# Reading substitutions in a minibinder against an Rhs protein

The target is the type IV secretion protein Rhs from Pseudomonadota.

Target sequence: MPESQASCTKDSEVDKNIREARNHYNPFWFYDQVRNKGPWDYKQQGAQYQDLGNFNYGATGAAFGFPDTILYRMAGWAQRQAGTSKPAWGHPLGSSPYGDDPDDQEQIRHGIEYARCRCPS

Starting minibinder, 64 residues: FVFNDDNDQSLLAMIIAGKEVHTSKLSVDELMEKIKKTLKKKYGGYDEELMEELKEFIKELRKQ

A model of the two together, with the target as the first chain:
Amino acid sequence: MPESQASCTKDSEVDKNIREARNHYNPFWFYDQVRNKGPWDYKQQGAQYQDLGNFNYGATGAAFGFPDTILYRMAGWAQRQAGTSKPAWGHPLGSSPYGDDPDDQEQIRHGIEYARCRCPS
Amino acid sequence: FVFNDDNDQSLLAMIIAGKEVHTSKLSVDELMEKIKKTLKKKYGGYDEELMEELKEFIKELRKQ
């Protein structure tokens, strides 16, 4: 029966993070996980982990209770505040990709979908 | 988004705003005062330009 594997993989770090996010409600806690050099800043372990970081942000953000649009726009806002956004990427208050790198937004979307479809509460 | 962003104040402020923008019964001004108080406690102050941008962000998100 694939149901146990389809809901949340037992060994996935993201699945563990999703379960953890569901048991916290304090925005300070979420900030502490995703901030630069926090436990969920996976690109600190190597540039090859950038996609994992964005995927995890989407997945854990959804599990924590952020609406999808807020997750996308917060990422764009953060990119803009870092000074690394580009005019072609739009603005957090506008349309996709909200001032964020469109490739990162796609990973965020995949993470959100994973949490809602594969690892529901 | 950028994981090499070292602007802690901006990230924390926006996460608080994102969590509360649609769930809080506070007015925009009241929510901004809550955020400013939080940043003052954690960082000893806050960037006024950042607060103006965040206030506009909250106002626009509440229209959606």
């Amino acid at each position: 029966m694939p149901e146990s594997q389809a809901s949340c993989t037992k060994d996935s770090e993201v699945d563990k993070n999703i379960r953890e996010a569901r048991n916290h409600y304090n925005p300070f806690w979420f900030y502490d996980q995703v901030r630069n050099k926090g436990p969920w800043d996976y690109k600190q372990q190597g540039a090859q982990y950038q996609d994992l970081g964005n995927f995890n942000y989407g997945a854990t953000g959804a599990a924590f209770g952020f609406p999808d649009t807020i997750l996308y726009r917060m990422a764009g806002w953060a990119q803009r505040q870092a000074g690394t956004s580009k005019p072609a990427w739009g603005h957090p208050l506008g349309s996709s990709p909200y001032g964020d790198d469109p490739d990162d937004q796609e990973q965020i979307r995949h993470g959100i979908e994973y949490a809602r479809c594969r690892c529901p509460s | 988004f950028v994981f090499n962003d070292d602007n802690d104040q901006s990230l924390l402020a926006m996460i608080i705003a994102g969590k509360e923008v649609h769930t809080s019964k506070l007015s925009v001004d009241e929510l901004m005062e809550k955020i400013k108080k939080t940043l003052k406690k954690k960082y000893g102050g806050y960037d006024e330009e950042l607060m103006e941008e965040l206030k506009e962000f909250i106002k626009e998100l509440r229209k959606q």

All structures and outcomes here come from a model that predicts complexes and rates their interfaces, with nothing measured in a lab.

## 1. G18N

G18N scores far below the starting design, which remains the incumbent. G18, in the binder's first helix, only grazes target F66, I70 and M74, whereas asparagine presses against I70 and M74. The likely cost is a polar amide crowded into a hydrophobic patch with little to satisfy its hydrogen bonds.

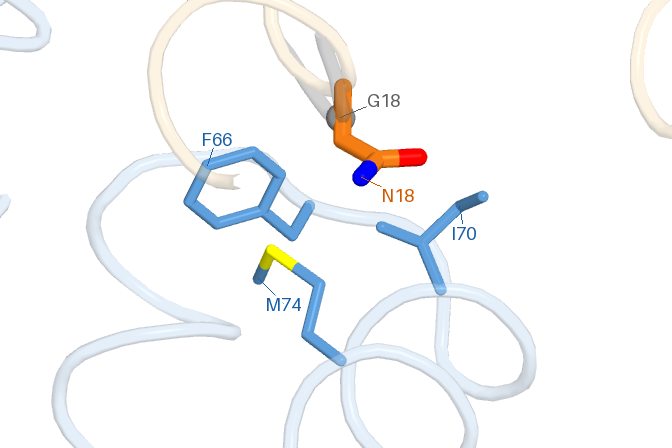
G18N beside target F66, I70 and M74, with the old side chain gray, the new one orange and target residues blue. Only one of the repeated predictions is pictured each time, with dashes for its possible hydrogen bonds; a bond that most other predictions lack is treated as absent in the text.

## 2. D5E

D5E is predicted to be neutral and is not kept. In the binder's N-terminal loop, either acid merely brushes target N36, so the extra methylene preserves the charge without finding a new partner.

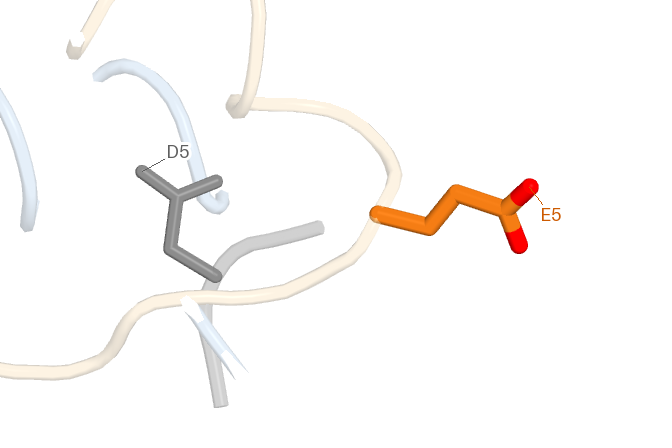
D5E, with the old binder overlaid on the new pose and no target residue near enough to draw.

## 3. D5I, H22D, L54F, E60I

With D5I, H22D, L54F and E60I together, predicted affinity falls sharply, and the incumbent stays. Binder I5 reaches target A78 and A82, while F54 and I60 in the third helix retain target W77 and L93, respectively. In the first helix, D22 gives up histidine's contact with target I70 and scarcely reaches P67. A carboxylate beside these nonpolar residues may be costly, but its share cannot be separated out.

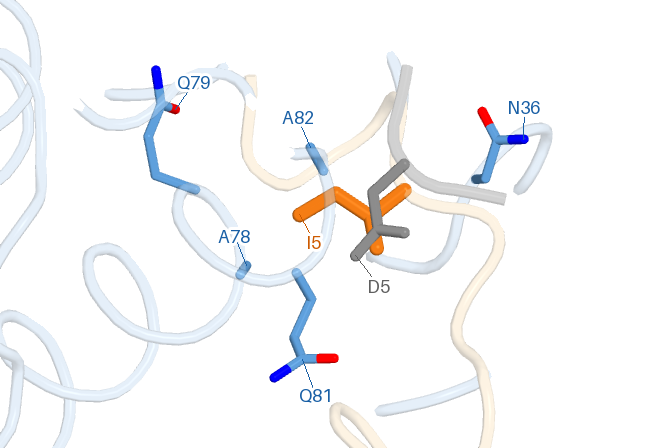
D5I with target N36, A78, Q79, Q81 and A82.

## 4. Q64E

Q64E leaves predicted affinity about the same and is set aside. The binder's last residue turns its hydrogen bond with target R73 into a salt bridge, and binder L61 moves from target I70 to R73. At a chain end, where water probably competes, a charge pair need not improve on a neutral hydrogen bond.

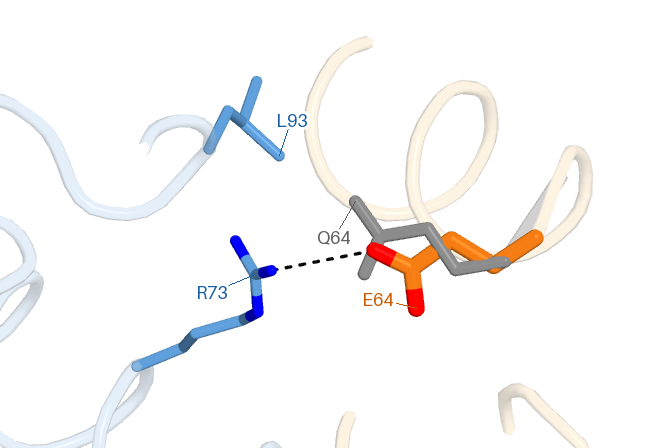
Q64E near target R73 and L93.

## 5. L11N

L11N is computed to be favorable and becomes the incumbent. Leucine in the first helix lies against target Y31 and R35; asparagine keeps only Y31. The neighboring loop adjusts: binder F3 gains contact with target Y31 and a backbone-to-backbone hydrogen bond with N36. Binder V2 also meets N36, although its hydrogen bond to target Q79 is lost, as is that of binder E53 to target Q81. The benefit may therefore be indirect, with the smaller, polar residue letting the loop settle.

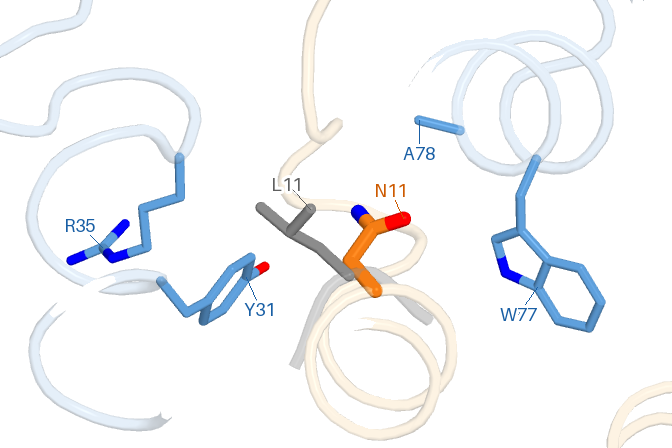
L11N among target Y31, R35, W77 and A78.

## 6. H22V

Added to L11N, H22V scores level with the incumbent and is not adopted. This first-helix position exchanges target I70 for P67, plausibly swapping one modest nonpolar contact for another. Elsewhere, binder F57 gains target M74, while binder Q64 loses its hydrogen bond to target R73.

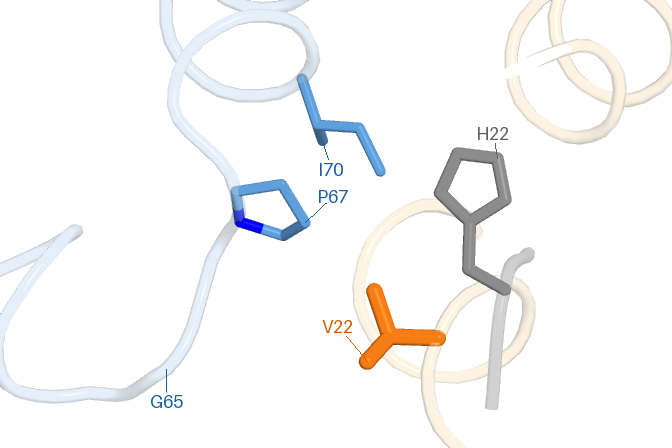
H22V beside target G65, P67 and I70.

## 7. F1L

Predicted affinity is essentially unchanged by F1L, so F1 stays. The N-terminal phenylalanine contacts target Y57, A75, A78 and I108, and its backbone hydrogen-bonds to N54 and D104. Leucine turns to target K43 and Q50 but keeps the D104 bond. Binder V2 takes over target Y57 and A75, which may compensate for the missing ring.

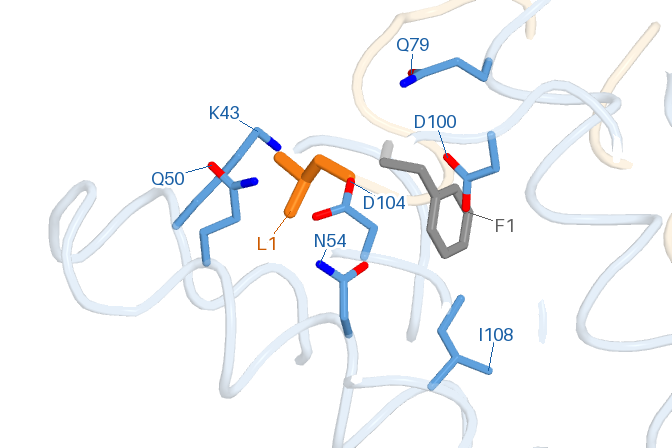
F1L with target K43, Q50, N54, D104 and I108.

## 8. N4Q, N11P, M14F, E53Q

The combination of N4Q, N11P, M14F and E53Q is predicted to be strongly deleterious and is dropped. The binder shifts on the target. Its Q4 gains target Q81 and A82, and F14 reaches target L93, but Q53 forfeits the salt bridge to target R80, and F1 loses its bond to target D104. Binder P11 still touches target Y31, yet proline lacks a backbone NH and may distort the first helix. Any of these changes could contribute.

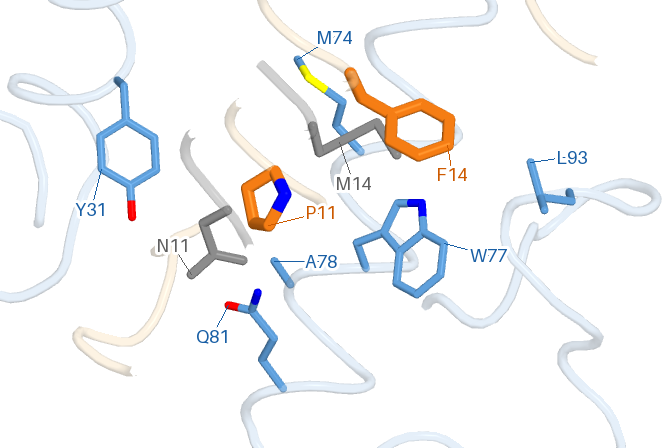
M14F and N11P with target Y31, M74, W77 and L93.

## 9. S10G, N11L, F57L, E60D

The variant carrying S10G, N11L, F57L and E60D scores far below the incumbent, which stands. Again the pose moves. Glycine removes the hydrogen bonds from binder S10 to target W77 and Q81, and the restored L11 now faces target M74 and W77. In the third helix, L57 meets target R73 in place of W77, P92 and L93, while D60 has no stable partner. Both helices appear to lose anchors at once.

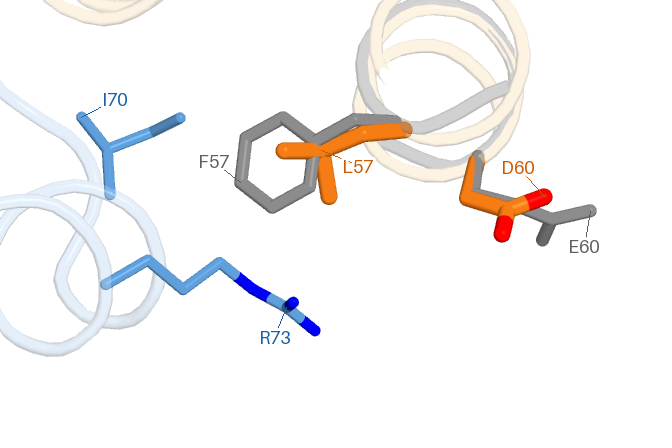
F57L and E60D near target I70 and R73, with the old binder overlaid on the new pose.

## 10. F1Y

Predicted affinity is lower with F1Y, and the substitution is rejected. Tyrosine preserves the backbone bonds to target N54 and D104 and adds a hydrogen bond to the backbone of V34, but leaves A78 and I108. Burying a hydroxyl means stripping away its water, and the new bond may not repay that cost.

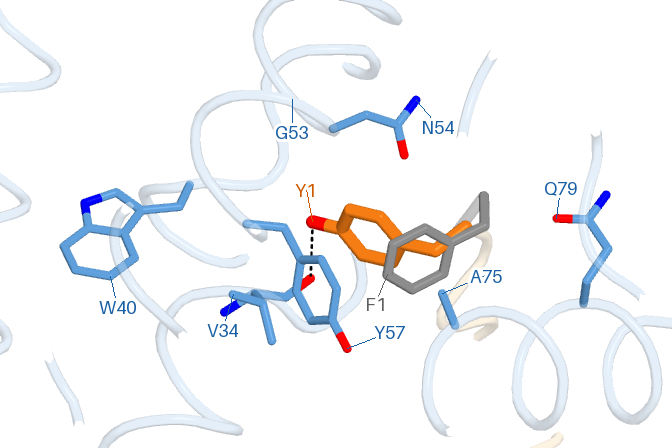
F1Y among target V34, N54, Y57 and A75.

## 11. F3V, S10W, L12V, K19F

Together, F3V, S10W, L12V and K19F are computed to be highly unfavorable, so none is retained. In the binder's loop, V3 keeps the backbone pairing with target N36 but cannot reach V34, Y57 or A78 as phenylalanine does. Binder W10 touches target W77 and Q81 without serine's hydrogen bonds. Binder V12 keeps its partners and F19 adds target P27, making the first two substitutions the likelier causes.

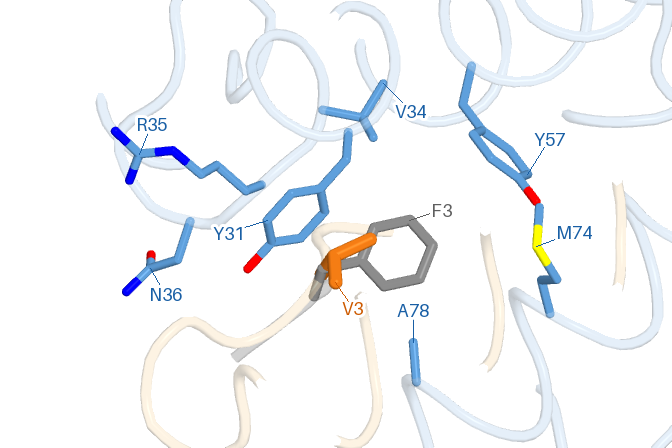
F3V with target Y31, V34, R35, N36, Y57 and A78.

## 12. L61E

L61E makes predicted affinity fall steeply, and leucine stays. This third-helix residue rests against target I70 and R73. Glutamate still touches I70 and forms a salt bridge with R73, but probably pays heavily for placing charge against a hydrophobic side chain. The distant binder F1 also loses target D104 and I108, which the local contacts do not explain.

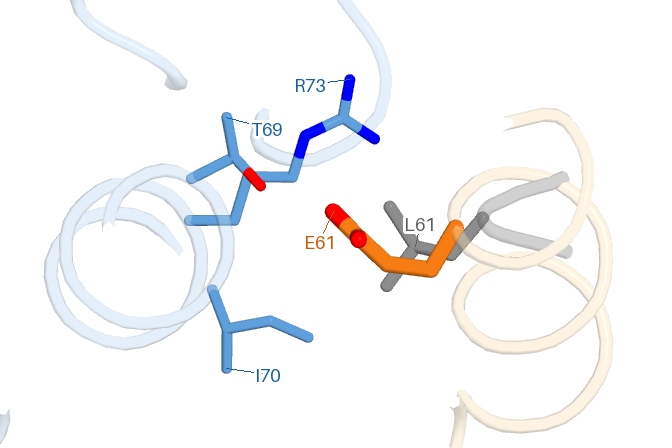
L61E beside target T69, I70 and R73.

## 13. M14R

M14R is predicted to be severely deleterious and is discarded. From the first helix, methionine covers target M74 and W77. Arginine keeps W77 but trades M74 for Q81, and binder F1 again loses its bond to target D104. A flexible nonpolar chain seems to suit this patch better than one with a charged tip.

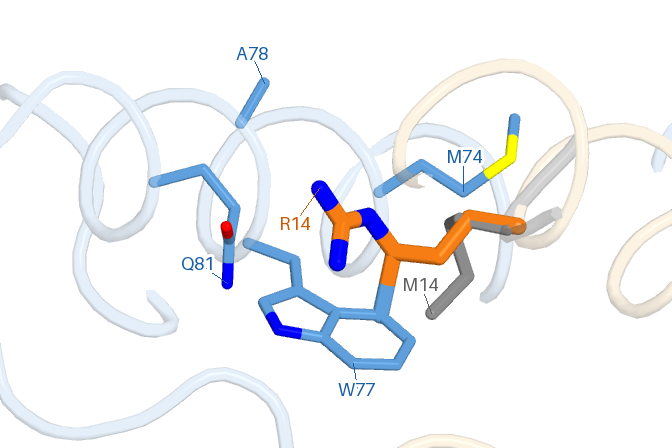
M14R with target M74, W77, A78 and Q81.

## 14. G18A, H22V, T38I, E60V

Predicted affinity rises with G18A, H22V, T38I and E60V, and all four join L11N in the new incumbent. Binder A18 settles against target F66 and M74, which glycine hardly reaches, and V22 moves to target P67. In the second helix, I38 keeps threonine's contact with target F28; in the third, V60 holds target L93 and adds R73.

Each substitution offers a nonpolar side chain to a largely nonpolar surface. A methyl at binder position 18 may fit where an amide does not, and alanine also favors helices. Still, no single substitution can take the credit, and H22V alone is predicted to be neutral.

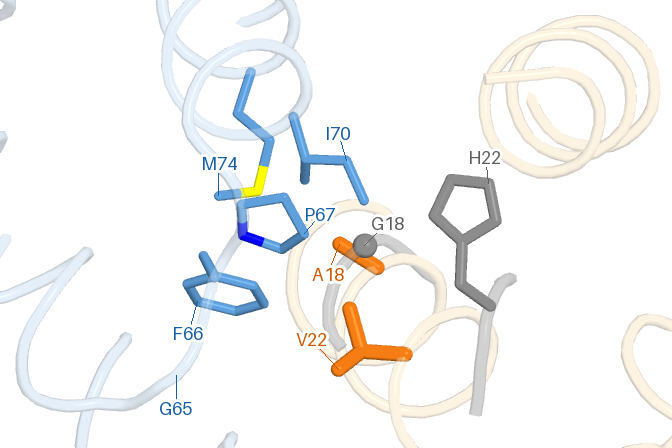
G18A and H22V with target F66, P67, I70 and M74.

## 15. N4I, N7S, D8I, L54W

Combining N4I, N7S, D8I and L54W gives much lower predicted affinity than the new incumbent, which is kept. Binder I4 gains target A82, and W54 stays on target W77. However, the shorter S7 loses the hydrogen bond to the backbone of target Q81, and I8 cannot reproduce aspartate's bond to target Y31. These polar links may help position the junction of the binder's loop and first helix.

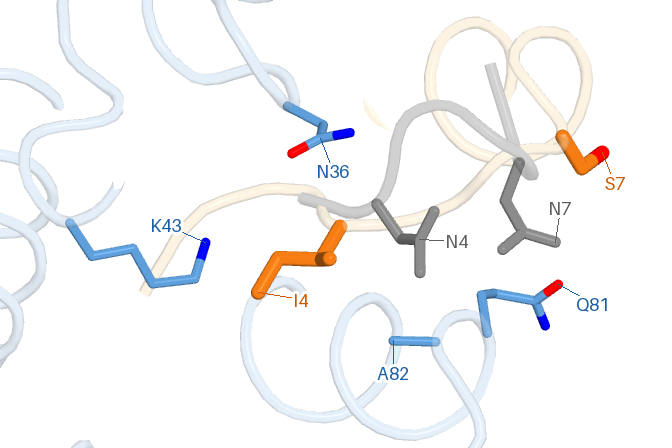
N4I and N7S near target N36, K43, Q81 and A82.

## 16. D5R, S10D, I16M, L54A

D5R, S10D, I16M and L54A jointly score far below the incumbent and are not carried forward. Binder R5 loses the hydrogen bond to target N36 and brings positive charge close to K37. Binder D10 lacks serine's bonds to target W77 and Q81, M16 keeps target F28 but loses P27, and A54 falls short of W77. Repulsion, missing hydrogen bonds and thinner packing are all plausible contributors.

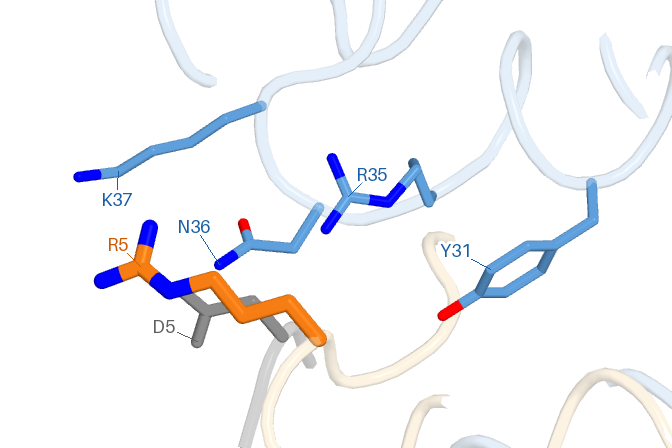
D5R with target Y31, R35, N36 and K37.

## 17. F1T, A18K, E53D, Q64H

The set F1T, A18K, E53D and Q64H is computed to be very unfavorable, leaving the incumbent in place. The model cannot place this binder reliably, so its new contacts are unknown. Judging from the old ones, threonine removes a ring from target Y57 and A75, and lysine brings bulk and charge to target F66 and M74. Aspartate shortens the acid paired with target R80, and histidine may disturb the hydrogen bonds to target T69 and R73.

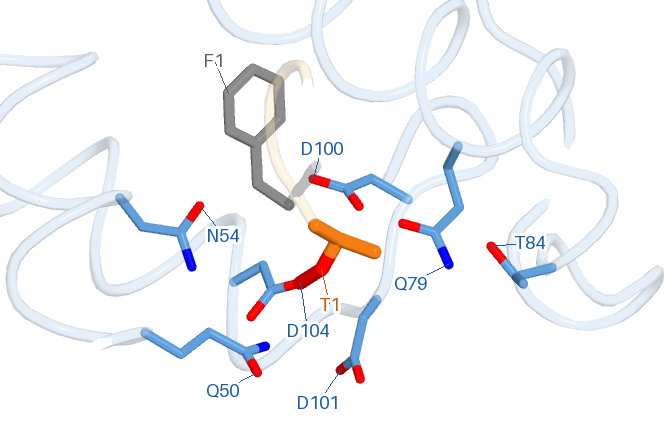
F1T with target Q50, N54, Q79 and D104.

## 18. D8L, L12W, I16Y, K42E

Predicted affinity falls with D8L, L12W, I16Y and K42E, and the incumbent holds. Binder L8 touches target Y31 without the hydrogen bond. The larger rings find no new partners: W12 retains target F28 and Y31, while Y16 keeps F28 and loses P27. In the second helix, both E42 and the unchanged I38 part from target F28, perhaps displaced by the added bulk.

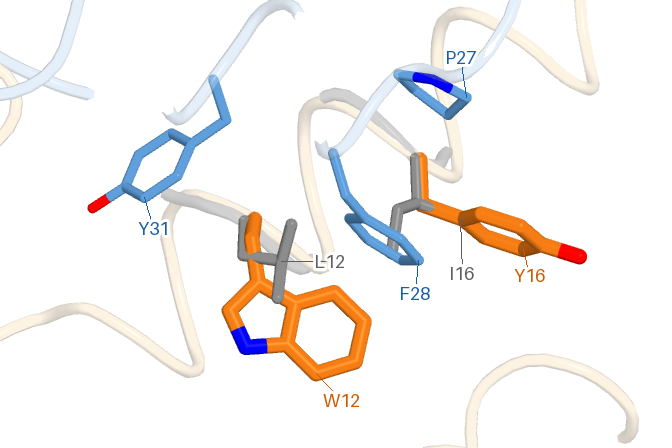
L12W and I16Y beside target P27, F28 and Y31.

## The final design and what this target wants

The best design is variant 14, carrying L11N, G18A, H22V, T38I and E60V. It scores far above the start, and its interface is predicted with confidence.

Final sequence: FVFNDDNDQSNLAMIIAAKEVVTSKLSVDELMEKIKKILKKKYGGYDEELMEELKEFIKVLRKQ

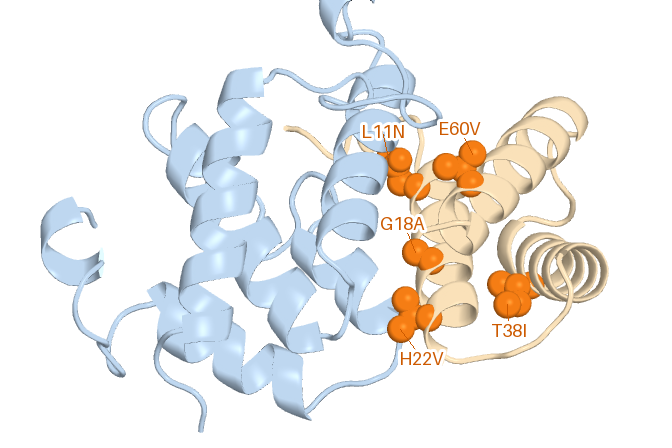
The final complex, with the target pale blue, the binder pale orange and side chains that differ from the start as orange spheres.

The predictions favor a hydrophobic face with closely fitted side chains. Binder L12, I15, I16 and I38 cover the target patch formed by P27, F28, F30 and Y31. Binder M14, L54, F57, V60 and L61 cover the surface around target I70, M74, W77 and L93. Single substitutions argue most clearly for nonpolar residues at binder positions 14 and 61. Position 18 appears to need a small one, with alanine present in the best combination.

In the binder's N-terminal loop, the predictions favor phenylalanine or leucine over tyrosine at position 1. Its backbone bond to target D104 disappears in several strongly unfavorable variants and looks worth preserving. So does binder F3, whose backbone pairs with target N36 once the favored asparagine occupies position 11. Binder D5, N7, D8, S10 and E53 supply polar links to target N36, Q81, Y31, W77 and R80, though the evidence for keeping them comes from combined substitutions. Binder positions 22 and 64 tolerate some change.

The predictions disfavor charges or amides in the hydrophobic patch around target I70 and M74 and, less certainly, proline in the first helix or positive charge beside target K37. A new salt bridge or hydrogen bond is not enough to raise predicted affinity: it has to be weighed against the packing it replaces and the cost of burying a polar group.